# Nanobody against a RelE/StbE family toxin: mutation notes

## The starting design and how it sits

The target is a bacterial toxin of the RelE/StbE family, or possibly one domain of it. Toxins of this family are best known for cutting messenger RNA at the ribosome.

Target sequence: MTVVYLESARKQLKRLDNSIRRRILDYMDEVAQLKNPESRGKMLVGKLHGFWRYRVGDYRILCRINDKALVITVIKLGHRSAVYNA

The binder is a nanobody of 122 residues, and both chains are numbered sequentially from their first residue.

Starting nanobody: QVQLQESGGGLVQAGGSLRLSCAASGSIYSILMMGWYRQAPGKEREFVATIYFDGITNYADSVKGRFTISRDNAKNTVYLQMNSLKPEDTAVYYCAVLAELDDDPDSLYAYWGQGTQVTVSS

A model of the two together, with the target as the first chain:
Amino acid sequence: MTVVYLESARKQLKRLDNSIRRRILDYMDEVAQLKNPESRGKMLVGKLHGFWRYRVGDYRILCRINDKALVITVIKLGHRSAVYNA
Amino acid sequence: QVQLQESGGGLVQAGGSLRLSCAASGSIYSILMMGWYRQAPGKEREFVATIYFDGITNYADSVKGRFTISRDNAKNTVYLQMNSLKPEDTAVYYCAVLAELDDDPDSLYAYWGQGTQVTVSS
């Protein structure tokens, strides 16, 4: 699959230290190469139905997975306490 | 803040149709998802249909083929066309929106409408 970052997620990445930014980028690239990218993530329910979450250290990565287009879209990322206000 | 305005509910005979609308307004940076959930008396709120920013739609099995979700991005409005209504479709229907706001684009906010009653008589 191809990884795409929404503009708000790209802005969040730019504010991170180089080391954590690289870990997140490398992690998402690795996930996208899996036969089943969903295996490394958690499907969200309720208000976030149809979205997926990944973890890299204390960071959470909120994604949309489009199996038809073969695209993983990163919507948001950040420290675990800052990702959800729902 | 985001305000949701729902409309289109009411009383209809089985086999009839209704169209629900939900307009989102406020300081919205982007809308990631709009959708509909429903809650019948004495039951948990259940998923009905969603439309995502990537254009993909998703439906509960119980409504697939009878309900159609659509959106008007210029109006930030989601619609639910409900055809071939059954008494089992009787519920309060809630609009749900997942959005980024202008003043806090780093966070993701979920909003619910107040609900609109749909009653399908046999």

Everything below, structures and outcomes alike, was computed; no assay has tested any of these candidates.

In the starting model all three CDR loops met the target. From CDR1, Leu32 packed on the target's Ile75 and Met33 on its Phe51. In CDR2, Tyr52 hydrogen-bonded to the backbone of the target's His49 and packed on Gly50, Phe51 and Arg64. Its neighbor Phe53 lay against Arg64, Thr73 and Ile75, Asp54 formed a salt bridge with Arg64, Ile56 packed on Asn66, and Asn58 hydrogen-bonded to His49. Framework residue Phe47 also packed on His49.

CDR3 covered the rest. Leu98 packed on the target's Leu48 and Phe51. Glu100 hydrogen-bonded to Ser8 and paired with Lys76, while Asp106 paired with Arg15. Residues 105 to 110 ran past Lys76, Asn85, Lys47 and Ala86. The surface therefore combines a greasy patch (Phe51, Ile75, Leu48) with several positive charges (Arg15, Arg64, Lys76).

Each candidate is compared with the reference, meaning the best design up to that point. A candidate that improves on the reference replaces it.

## Tyr52→Trp + Asp106→Glu

The first candidate changed two loops. Tyr52, in CDR2, held the backbone of the target's His49 and packed on Gly50, Phe51 and Arg64. Asp106, in CDR3, formed a salt bridge with Arg15. The pair is predicted to be strongly deleterious, so the reference was kept. The model gave no reliable placement for either new side chain, so new contacts cannot be read. Trp is bulkier than Tyr and lacks its hydroxyl, which may matter here, but the pair leaves open which mutation did the harm.

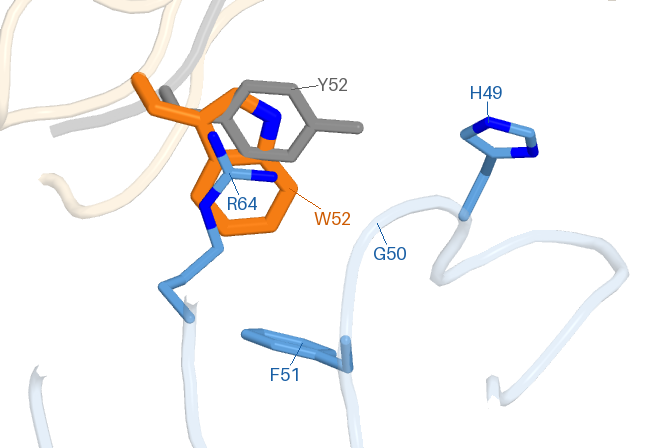
Tyr52→Trp in close-up, with the old side chain in gray, the new one in orange and the target's His49, Gly50, Phe51 and Arg64 in blue. The close-ups each come from a single predicted structure, whose polar contacts are dashed; the text counts only contacts that most of the models share.

## Tyr52→Ile + Leu98→Glu

Tyr52 was changed again, this time with Leu98, the CDR3 residue packed on the target's Leu48 and Phe51. This candidate is inferior by the score, and by a wide margin; the reference stayed in place. Neither new residue was positioned with confidence. Ile offers no ring or hydroxyl at 52, and Glu would bring a charge to a greasy spot at 98. Either could plausibly hurt, and the two cannot be separated.

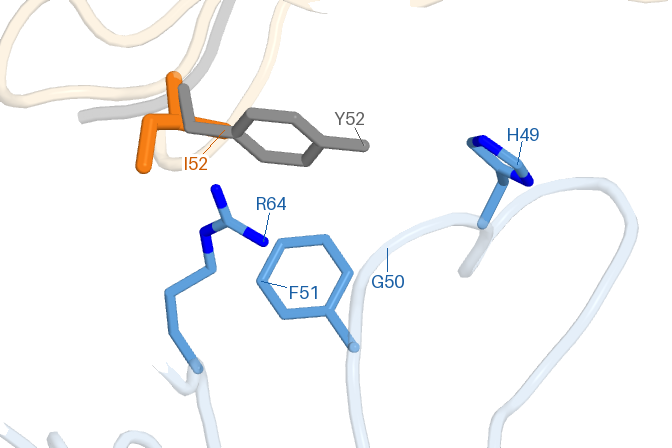
Tyr52→Ile, with the variant laid onto the earlier design's pose, near the target's His49, Gly50, Phe51 and Arg64.

## Tyr29→Asn + Ser107→Gln

These mutations fell at the edges of the interface. Tyr29, in CDR1, made only light contact with the target's Glu7 and Lys11. Ser107, in CDR3, hydrogen-bonded to Asn85 and packed on it. The combination is predicted to be neutral, and the reference was not replaced. Asn29 had no lasting contact with the target, while Gln107 kept the hydrogen bond to Asn85. Tyr29 had little contact to lose, and one polar side chain replaced another at 107, which probably explains the small effect.

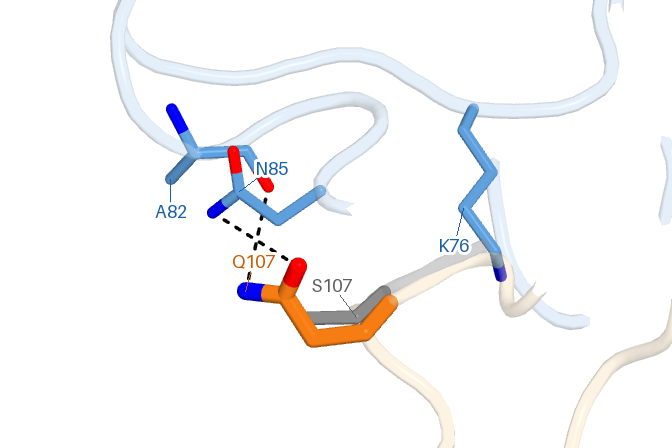
Ser107→Gln beside the target's Lys76, Ala82 and Asn85.

## Met33→Glu + Tyr109→Asp

Both mutations introduced an acid. Met33, in CDR1, packed on the target's Phe51, and Tyr109, in CDR3, packed on Asn85. The candidate is predicted to bind far more weakly than the reference, which was retained. The model was unsure where either acid would sit. A likely contributor is the charge at 33, a poor match for the aromatic Phe51, though Asp109 may share the blame.

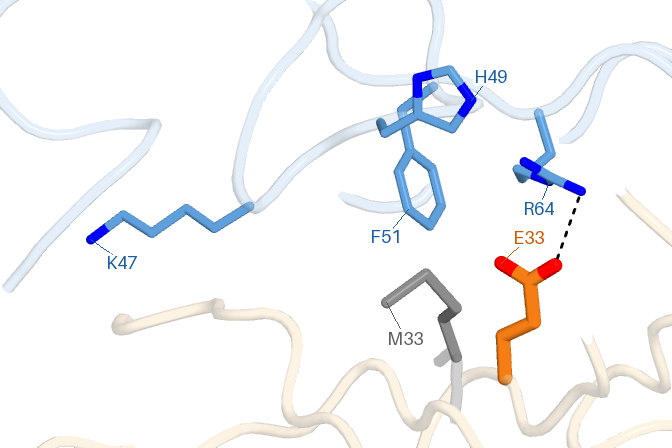
Met33→Glu near the target's Lys47, His49, Phe51 and Arg64.

## Phe53→Tyr

This single mutation added one hydroxyl group to the ring of Phe53, the CDR2 residue lying against the target's Arg64, Thr73 and Ile75. It is predicted to be strongly deleterious, and the reference did not change. The modelled position of Tyr53 was too uncertain to list contacts. Because nothing else was altered, the loss belongs to this residue. The added polar group probably suits this largely nonpolar contact poorly.

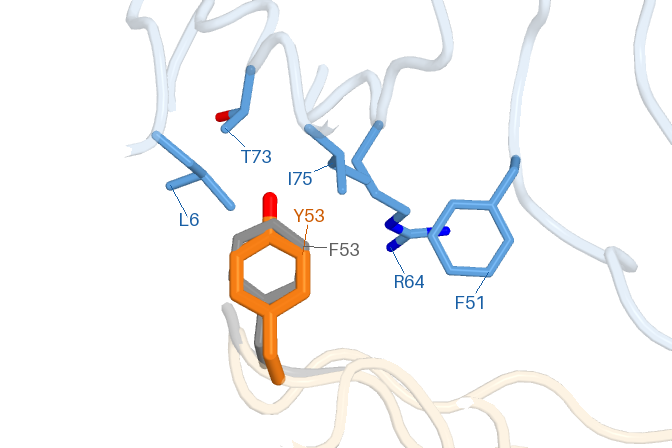
Phe53→Tyr with the target's Leu6, Phe51, Arg64, Thr73 and Ile75.

## Tyr52→Lys + Leu98→Val

Here Tyr52, with its hydrogen bond to the backbone of the target's His49 and its packing on Gly50, Phe51 and Arg64, became a flexible, positively charged chain. Leu98, packed on Leu48 and Phe51, was trimmed to Val. By the score the candidate is far inferior, and the reference carried on unchanged. Neither replacement settled into a dependable position. Lys lacks the aromatic ring of Tyr, which is a reasonable suspect, but the shorter side chain at 98 could also have contributed.

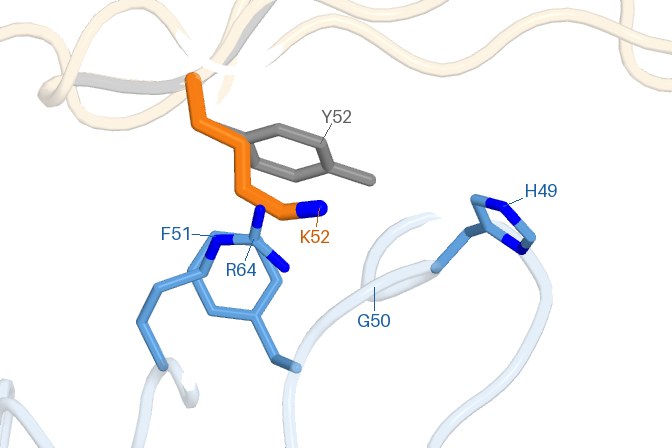
Tyr52→Lys, with the variant laid onto the earlier design's pose, near the target's His49, Gly50, Phe51 and Arg64.

## Phe53→Met

Phe53 was tested alone again, now with a flexible, nonpolar side chain in place of the ring that packed on the target's Arg64, Thr73 and Ile75. The candidate is predicted to bind more weakly, a plain loss, so the reference remained. The model did not place Met53 with confidence. Met is greasy enough for the site, so the missing aromatic ring is the likelier problem.

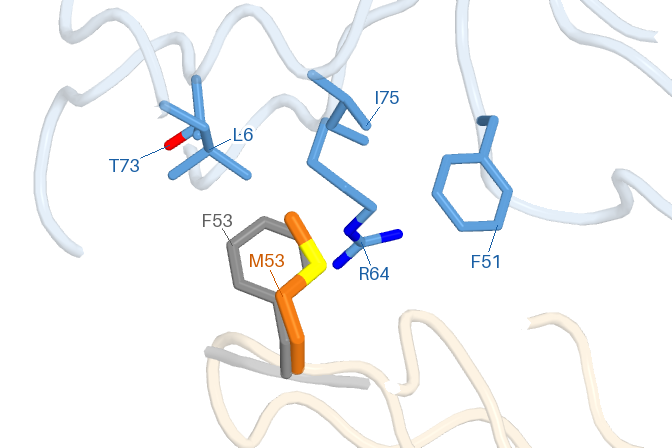
Phe53→Met with the target's Leu6, Phe51, Arg64, Thr73 and Ile75.

## Ser107→Leu

This mutation removed the polar group with which Ser107 hydrogen-bonded to the target's Asn85, a residue it also packed on. The change is predicted to be neutral, and the reference stayed as it was. Leu107 gave up Asn85 and only brushed Lys76, Ala82 and Val83. Losing the hydrogen bond at so little predicted cost suggests that it adds little here.

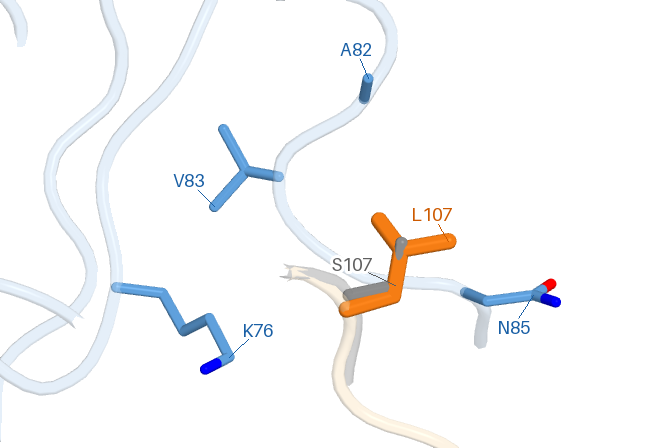
Ser107→Leu near the target's Lys76, Ala82, Val83 and Asn85.

## Tyr52→Glu + Tyr109→Gly

Two tyrosines were replaced. Tyr52 bonded to the backbone of the target's His49 and packed on Gly50, Phe51 and Arg64; Tyr109 packed on Asn85. The candidate is predicted to be strongly deleterious and was not carried forward. No trustworthy position emerged for either residue. An acid near Arg64 might look attractive on charge alone, but it gives up the ring of Tyr52. Gly109 also removes a whole side chain, so the cause remains shared.

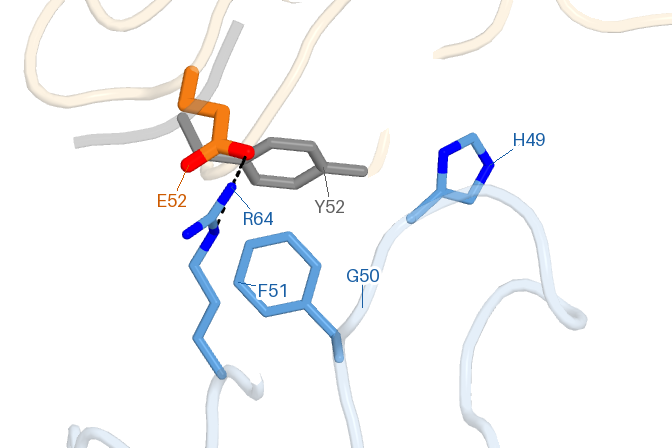
Tyr52→Glu near the target's His49, Gly50, Phe51 and Arg64.

## Asp54→Asn + Ile56→Val

Both mutations were in CDR2. Asp54 formed a salt bridge with the target's Arg64, and Ile56 packed on Asn66. The pair scores far below the reference, which was kept. Neither side chain was modelled with confidence. Asn is close to Asp in size but has no charge, so it cannot form the salt bridge with Arg64. That is a likely source of the loss, although this candidate alone does not clear Val56.

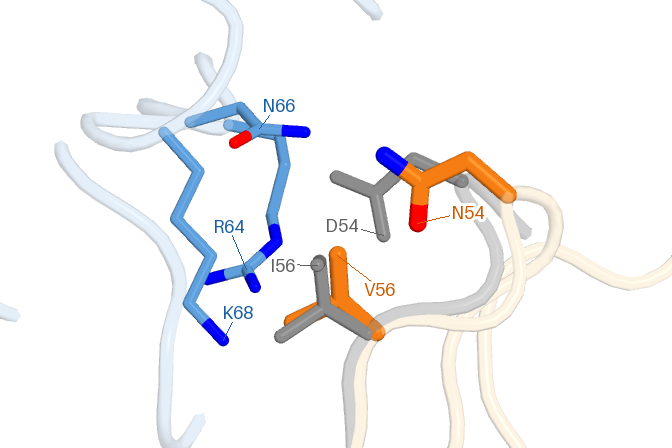
Asp54→Asn and Ile56→Val, with the variant laid onto the earlier design's pose, near the target's Arg64, Asn66 and Lys68.

## Ile56→Val + Tyr109→His

Ile56→Val came up again, now paired with a change at Tyr109, which packed on the target's Asn85. Ile56 itself packed on Asn66. This candidate is predicted to be beneficial, a plain gain, and it became the new reference with Val56 and His109. Its contacts were, if anything, fainter: Val56 lightly touched Arg64 and Asn66, His109 lightly touched Asn85, and Ser107 lost its hydrogen bond to Asn85. The contacts do not explain the improvement, and credit cannot be divided between the two mutations. The result does show that Val56 can be accommodated, which makes Asp54→Asn the stronger suspect in the previous candidate.

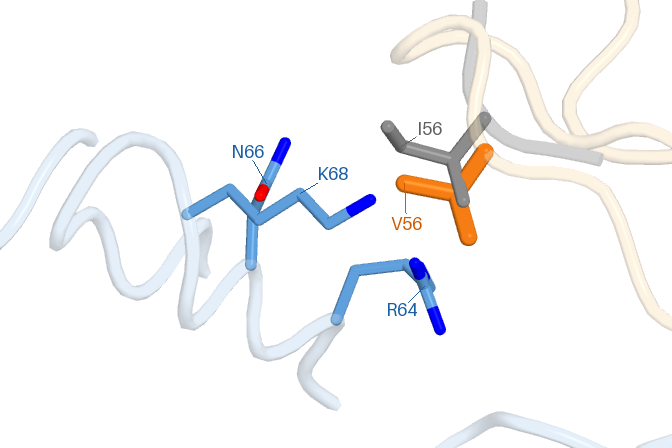
Ile56→Val near the target's Arg64, Asn66 and Lys68.

## Ala110→Tyr

Ala110, near the end of CDR3, packed its small side chain on the target's Lys47. The mutation to Tyr is predicted to bind much more tightly, and the candidate became the reference. Tyr110 packed on the same Lys47, and Asp54 gained packing on Arg64. In exchange, the Tyr37 hydrogen bond to the backbone of Gly46 and the packing of Phe47 on His49 disappeared. As a single mutation, it earns the credit. The larger aromatic side chain probably covers Lys47 better than a methyl group can.

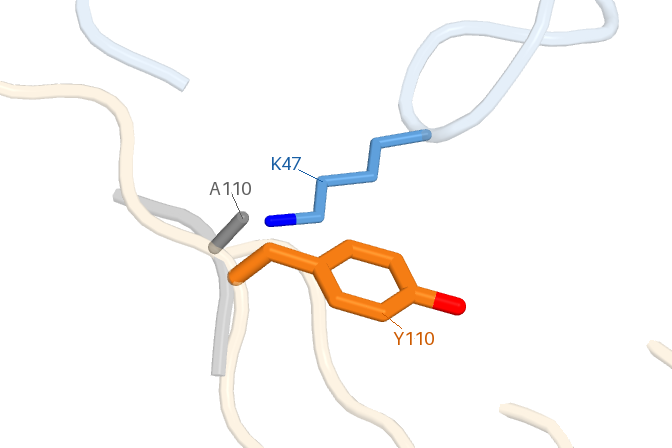
Ala110→Tyr beside the target's Lys47.

## Tyr29→Asn + Leu108→Thr

In the current reference both residues made only light contacts: Tyr29 with the target's Glu7, Ser8 and Lys11, and Leu108 with Leu48, Leu62, Lys76 and Ala86. The candidate is predicted to be strongly deleterious, and the reference was retained. Thr108 gained a hydrogen bond to Lys76, and the backbone of Asp106 gained another. Glu100, however, lost both its packing on Lys76 and its salt bridge there. Asn29 still grazed Ser8. Losing that charge pair may outweigh the new hydrogen bonds. Since Tyr29→Asn was part of a neutral pair earlier, Leu108→Thr is the more likely cause, without being proven.

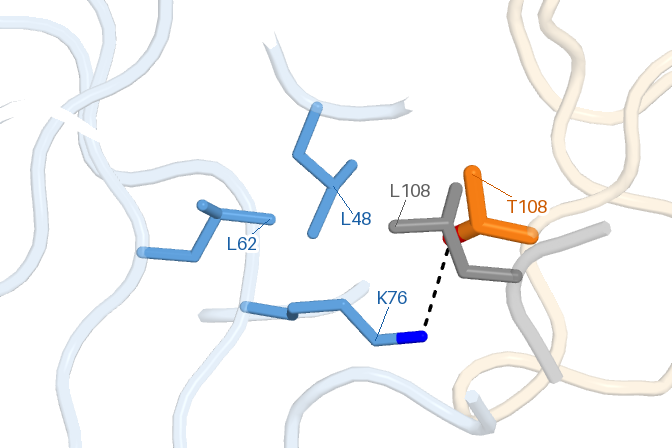
Leu108→Thr near the target's Leu48, Leu62 and Lys76.

## Phe53→Met

The same single mutation was tried on the newer reference, where Phe53 packed on the target's Leu6 as well as Arg64, Thr73 and Ile75. It is again inferior by the score, this time by a large margin, and the reference held. Met53 was now placed, and it kept Arg64, Thr73 and Ile75 but lost Leu6. Asp54 also lost its packing on Arg64. The lost ring is again the simplest explanation, though the surviving contacts do not account for so large a drop.

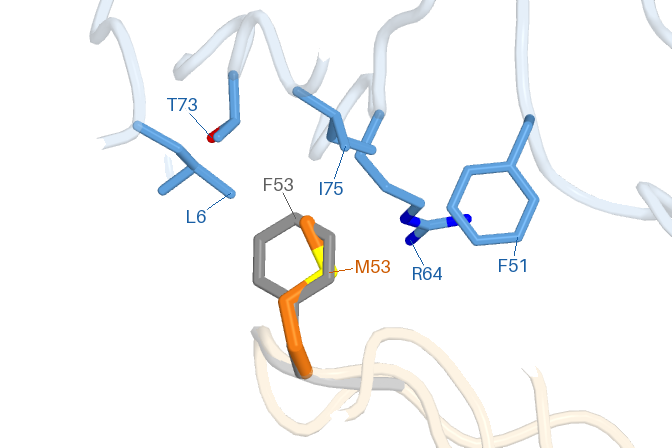
Phe53→Met in the later design, with the target's Leu6, Phe51, Arg64, Thr73 and Ile75.

## Tyr52→Trp

This candidate tested Trp at 52 without a companion. Tyr52 still hydrogen-bonded to the backbone of the target's His49 and packed on Gly50, Phe51 and Arg64. The mutation is predicted to be strongly deleterious, leaving the reference unchanged. Trp52 had no dependable modelled position. The swap is therefore harmful by itself in this background, which makes it a sufficient explanation for the earlier Trp candidate too. An aromatic ring alone does not seem to be enough; the size and hydroxyl of Tyr may both matter.

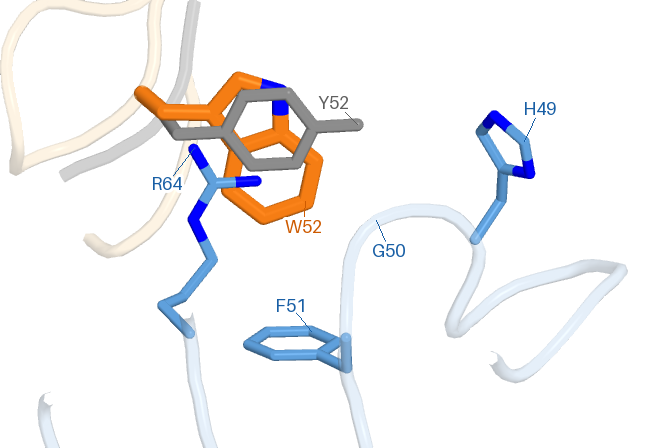
Tyr52→Trp in the later design, near the target's His49, Gly50, Phe51 and Arg64.

## Leu32→Phe + Met33→Asp

Two neighbors in CDR1 changed together. Leu32 packed on the target's Phe51 and Ile75, and Met33 packed on Phe51. The pair is predicted to bind far more weakly, and the reference was not replaced. Neither new side chain had a clear position. As with Glu33 earlier, an acid was set against Phe51, and that mismatch is a likely cause. Phe32 was never tested separately, so its own effect is unknown.

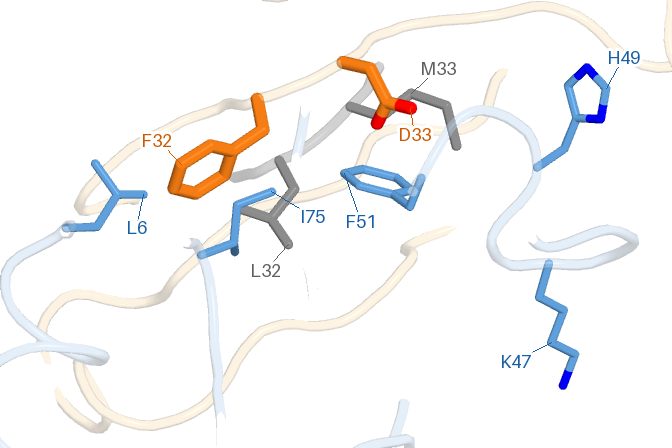
Leu32→Phe and Met33→Asp near the target's Leu6, Lys47, His49, Phe51 and Ile75.

## Tyr52→His + Val56→Ile

Tyr52, bonded to the backbone of the target's His49 and packed on Gly50, Phe51 and Arg64, became His, while Val56, which lightly touched Arg64 and Asn66, went back to Ile. The candidate is far inferior by the score, and the reference stayed. Yet His52 reproduced every listed contact of Tyr52, and Ile56 packed more firmly on Arg64 and Asn66. Tyr37 and Phe47 also regained their contacts with Gly46 and His49. The visible loss was at Glu100, which dropped its packing and salt bridge with Lys76. That may contribute, but the local contacts at 52 and 56 do not explain the result.

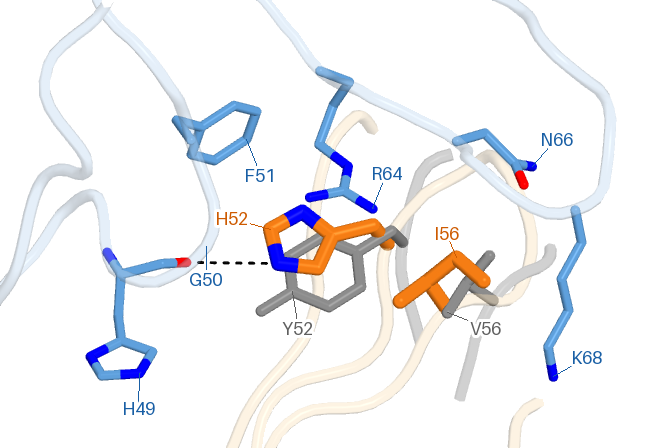
Tyr52→His and Val56→Ile near the target's His49, Gly50, Phe51, Arg64, Asn66 and Lys68.

## Tyr29→Arg + Tyr52→Ile

Tyr29 lightly touched the target's Glu7, Ser8 and Lys11, and Tyr52 kept its usual hold on His49, Gly50, Phe51 and Arg64. Changing both is predicted to be strongly deleterious, so the reference continued. Ile52 still packed on Phe51 and Arg64 but lost the hydrogen bond to the His49 backbone and the packing on Gly50. Val56 gained packing on Arg64. Arg29 sat close to Lys11, which carries the same charge. The lost polar contact at 52 and the repulsion at 29 are both plausible causes.

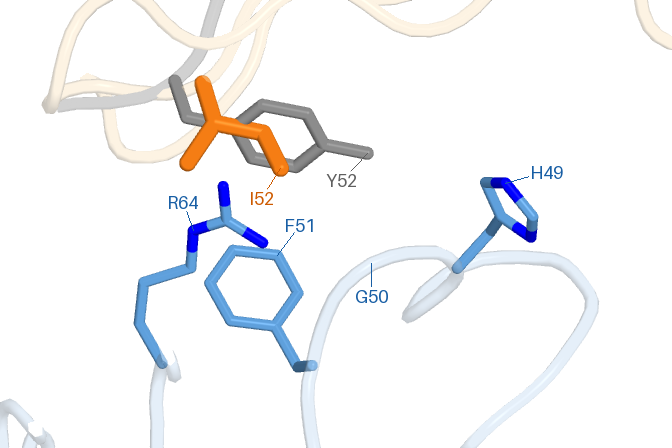
Tyr52→Ile in the later design, near the target's His49, Gly50, Phe51 and Arg64.

## Ser30→Arg + Thr50→Arg

Ser30, in CDR1, and Thr50, in CDR2, had no steady contact with the target. Replacing both with Arg is predicted to be beneficial, a plain gain, and this candidate became the reference. Arg30 packed on Leu6 and Arg50 on His49, while Ser107 regained packing on Asn85. Asp54 lost its packing on Arg64 and Glu100 its packing on Lys76, though both salt bridges remained. The longer side chains probably help by reaching target surface that Ser and Thr could not. How much each Arg contributes is unknown.

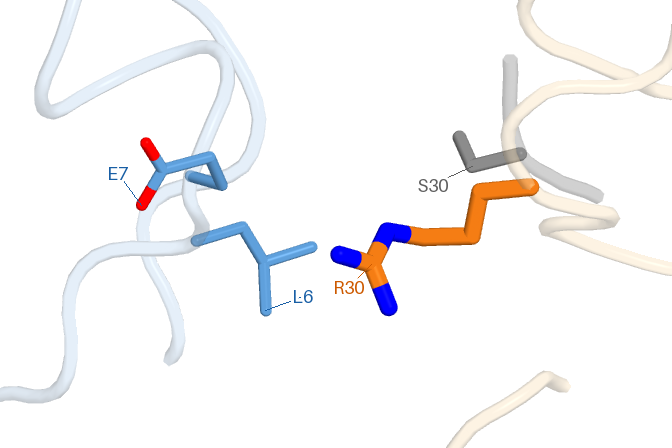
Ser30→Arg near the target's Leu6 and Glu7.

## The final design

The last reference is the best design overall. It carries Ser30→Arg, Thr50→Arg, Ile56→Val, Tyr109→His and Ala110→Tyr, and it is predicted to bind much more tightly than the starting nanobody.

Final nanobody: QVQLQESGGGLVQAGGSLRLSCAASGSIYRILMMGWYRQAPGKEREFVARIYFDGVTNYADSVKGRFTISRDNAKNTVYLQMNSLKPEDTAVYYCAVLAELDDDPDSLHYYWGQGTQVTVSS

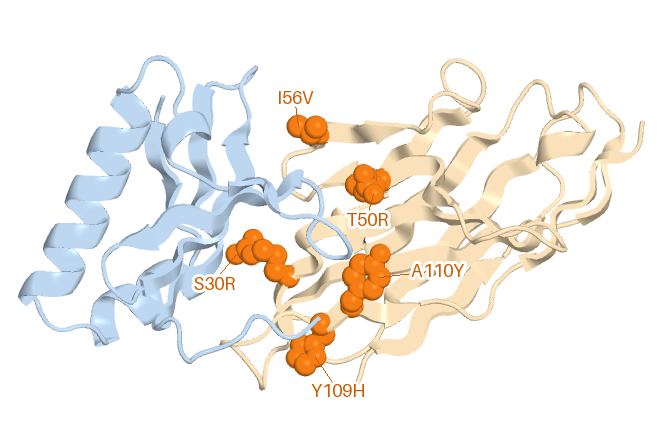
The whole final complex, with the target in pale blue, the binder in pale orange and the side chains that differ from the start shown as orange spheres.

## What this target wants from a binder

The predictions favor keeping the aromatic center of CDR2. Position 53 gives the clearest lesson: it needs a plain Phe ring against Leu6, Arg64, Thr73 and Ile75, since Tyr and Met each failed as single mutations. Position 52 favors Tyr, which combines a ring with a hydroxyl near His49 and Arg64. Trp failed alone; Ile, Lys, Glu and His failed only in company, so their individual costs are less certain.

Around that center, the predictions favor a nonpolar residue at 33, facing Phe51, and an acid at 54, facing Arg64. The evidence for both comes from paired mutations. Glu100 is worth protecting for its salt bridge with Lys76, which vanished in two poor candidates, although it was never mutated itself. Leu108 also looks better left nonpolar. Leu98 and Asp106 make sensible contacts, but they were changed only alongside Tyr52, so their importance remains open.

The edges offer more freedom. Position 107 tolerated Gln and Leu, and Val was acceptable at 56 when paired with His109. Gains came from larger side chains at the rim: Tyr110 over Lys47, clearly on its own, and Arg30 and Arg50 together, reaching Leu6 and His49. The predictions therefore favor leaving the CDR2 aromatics alone, keeping acids away from Phe51, and extending small residues at the border toward target surface they do not yet reach.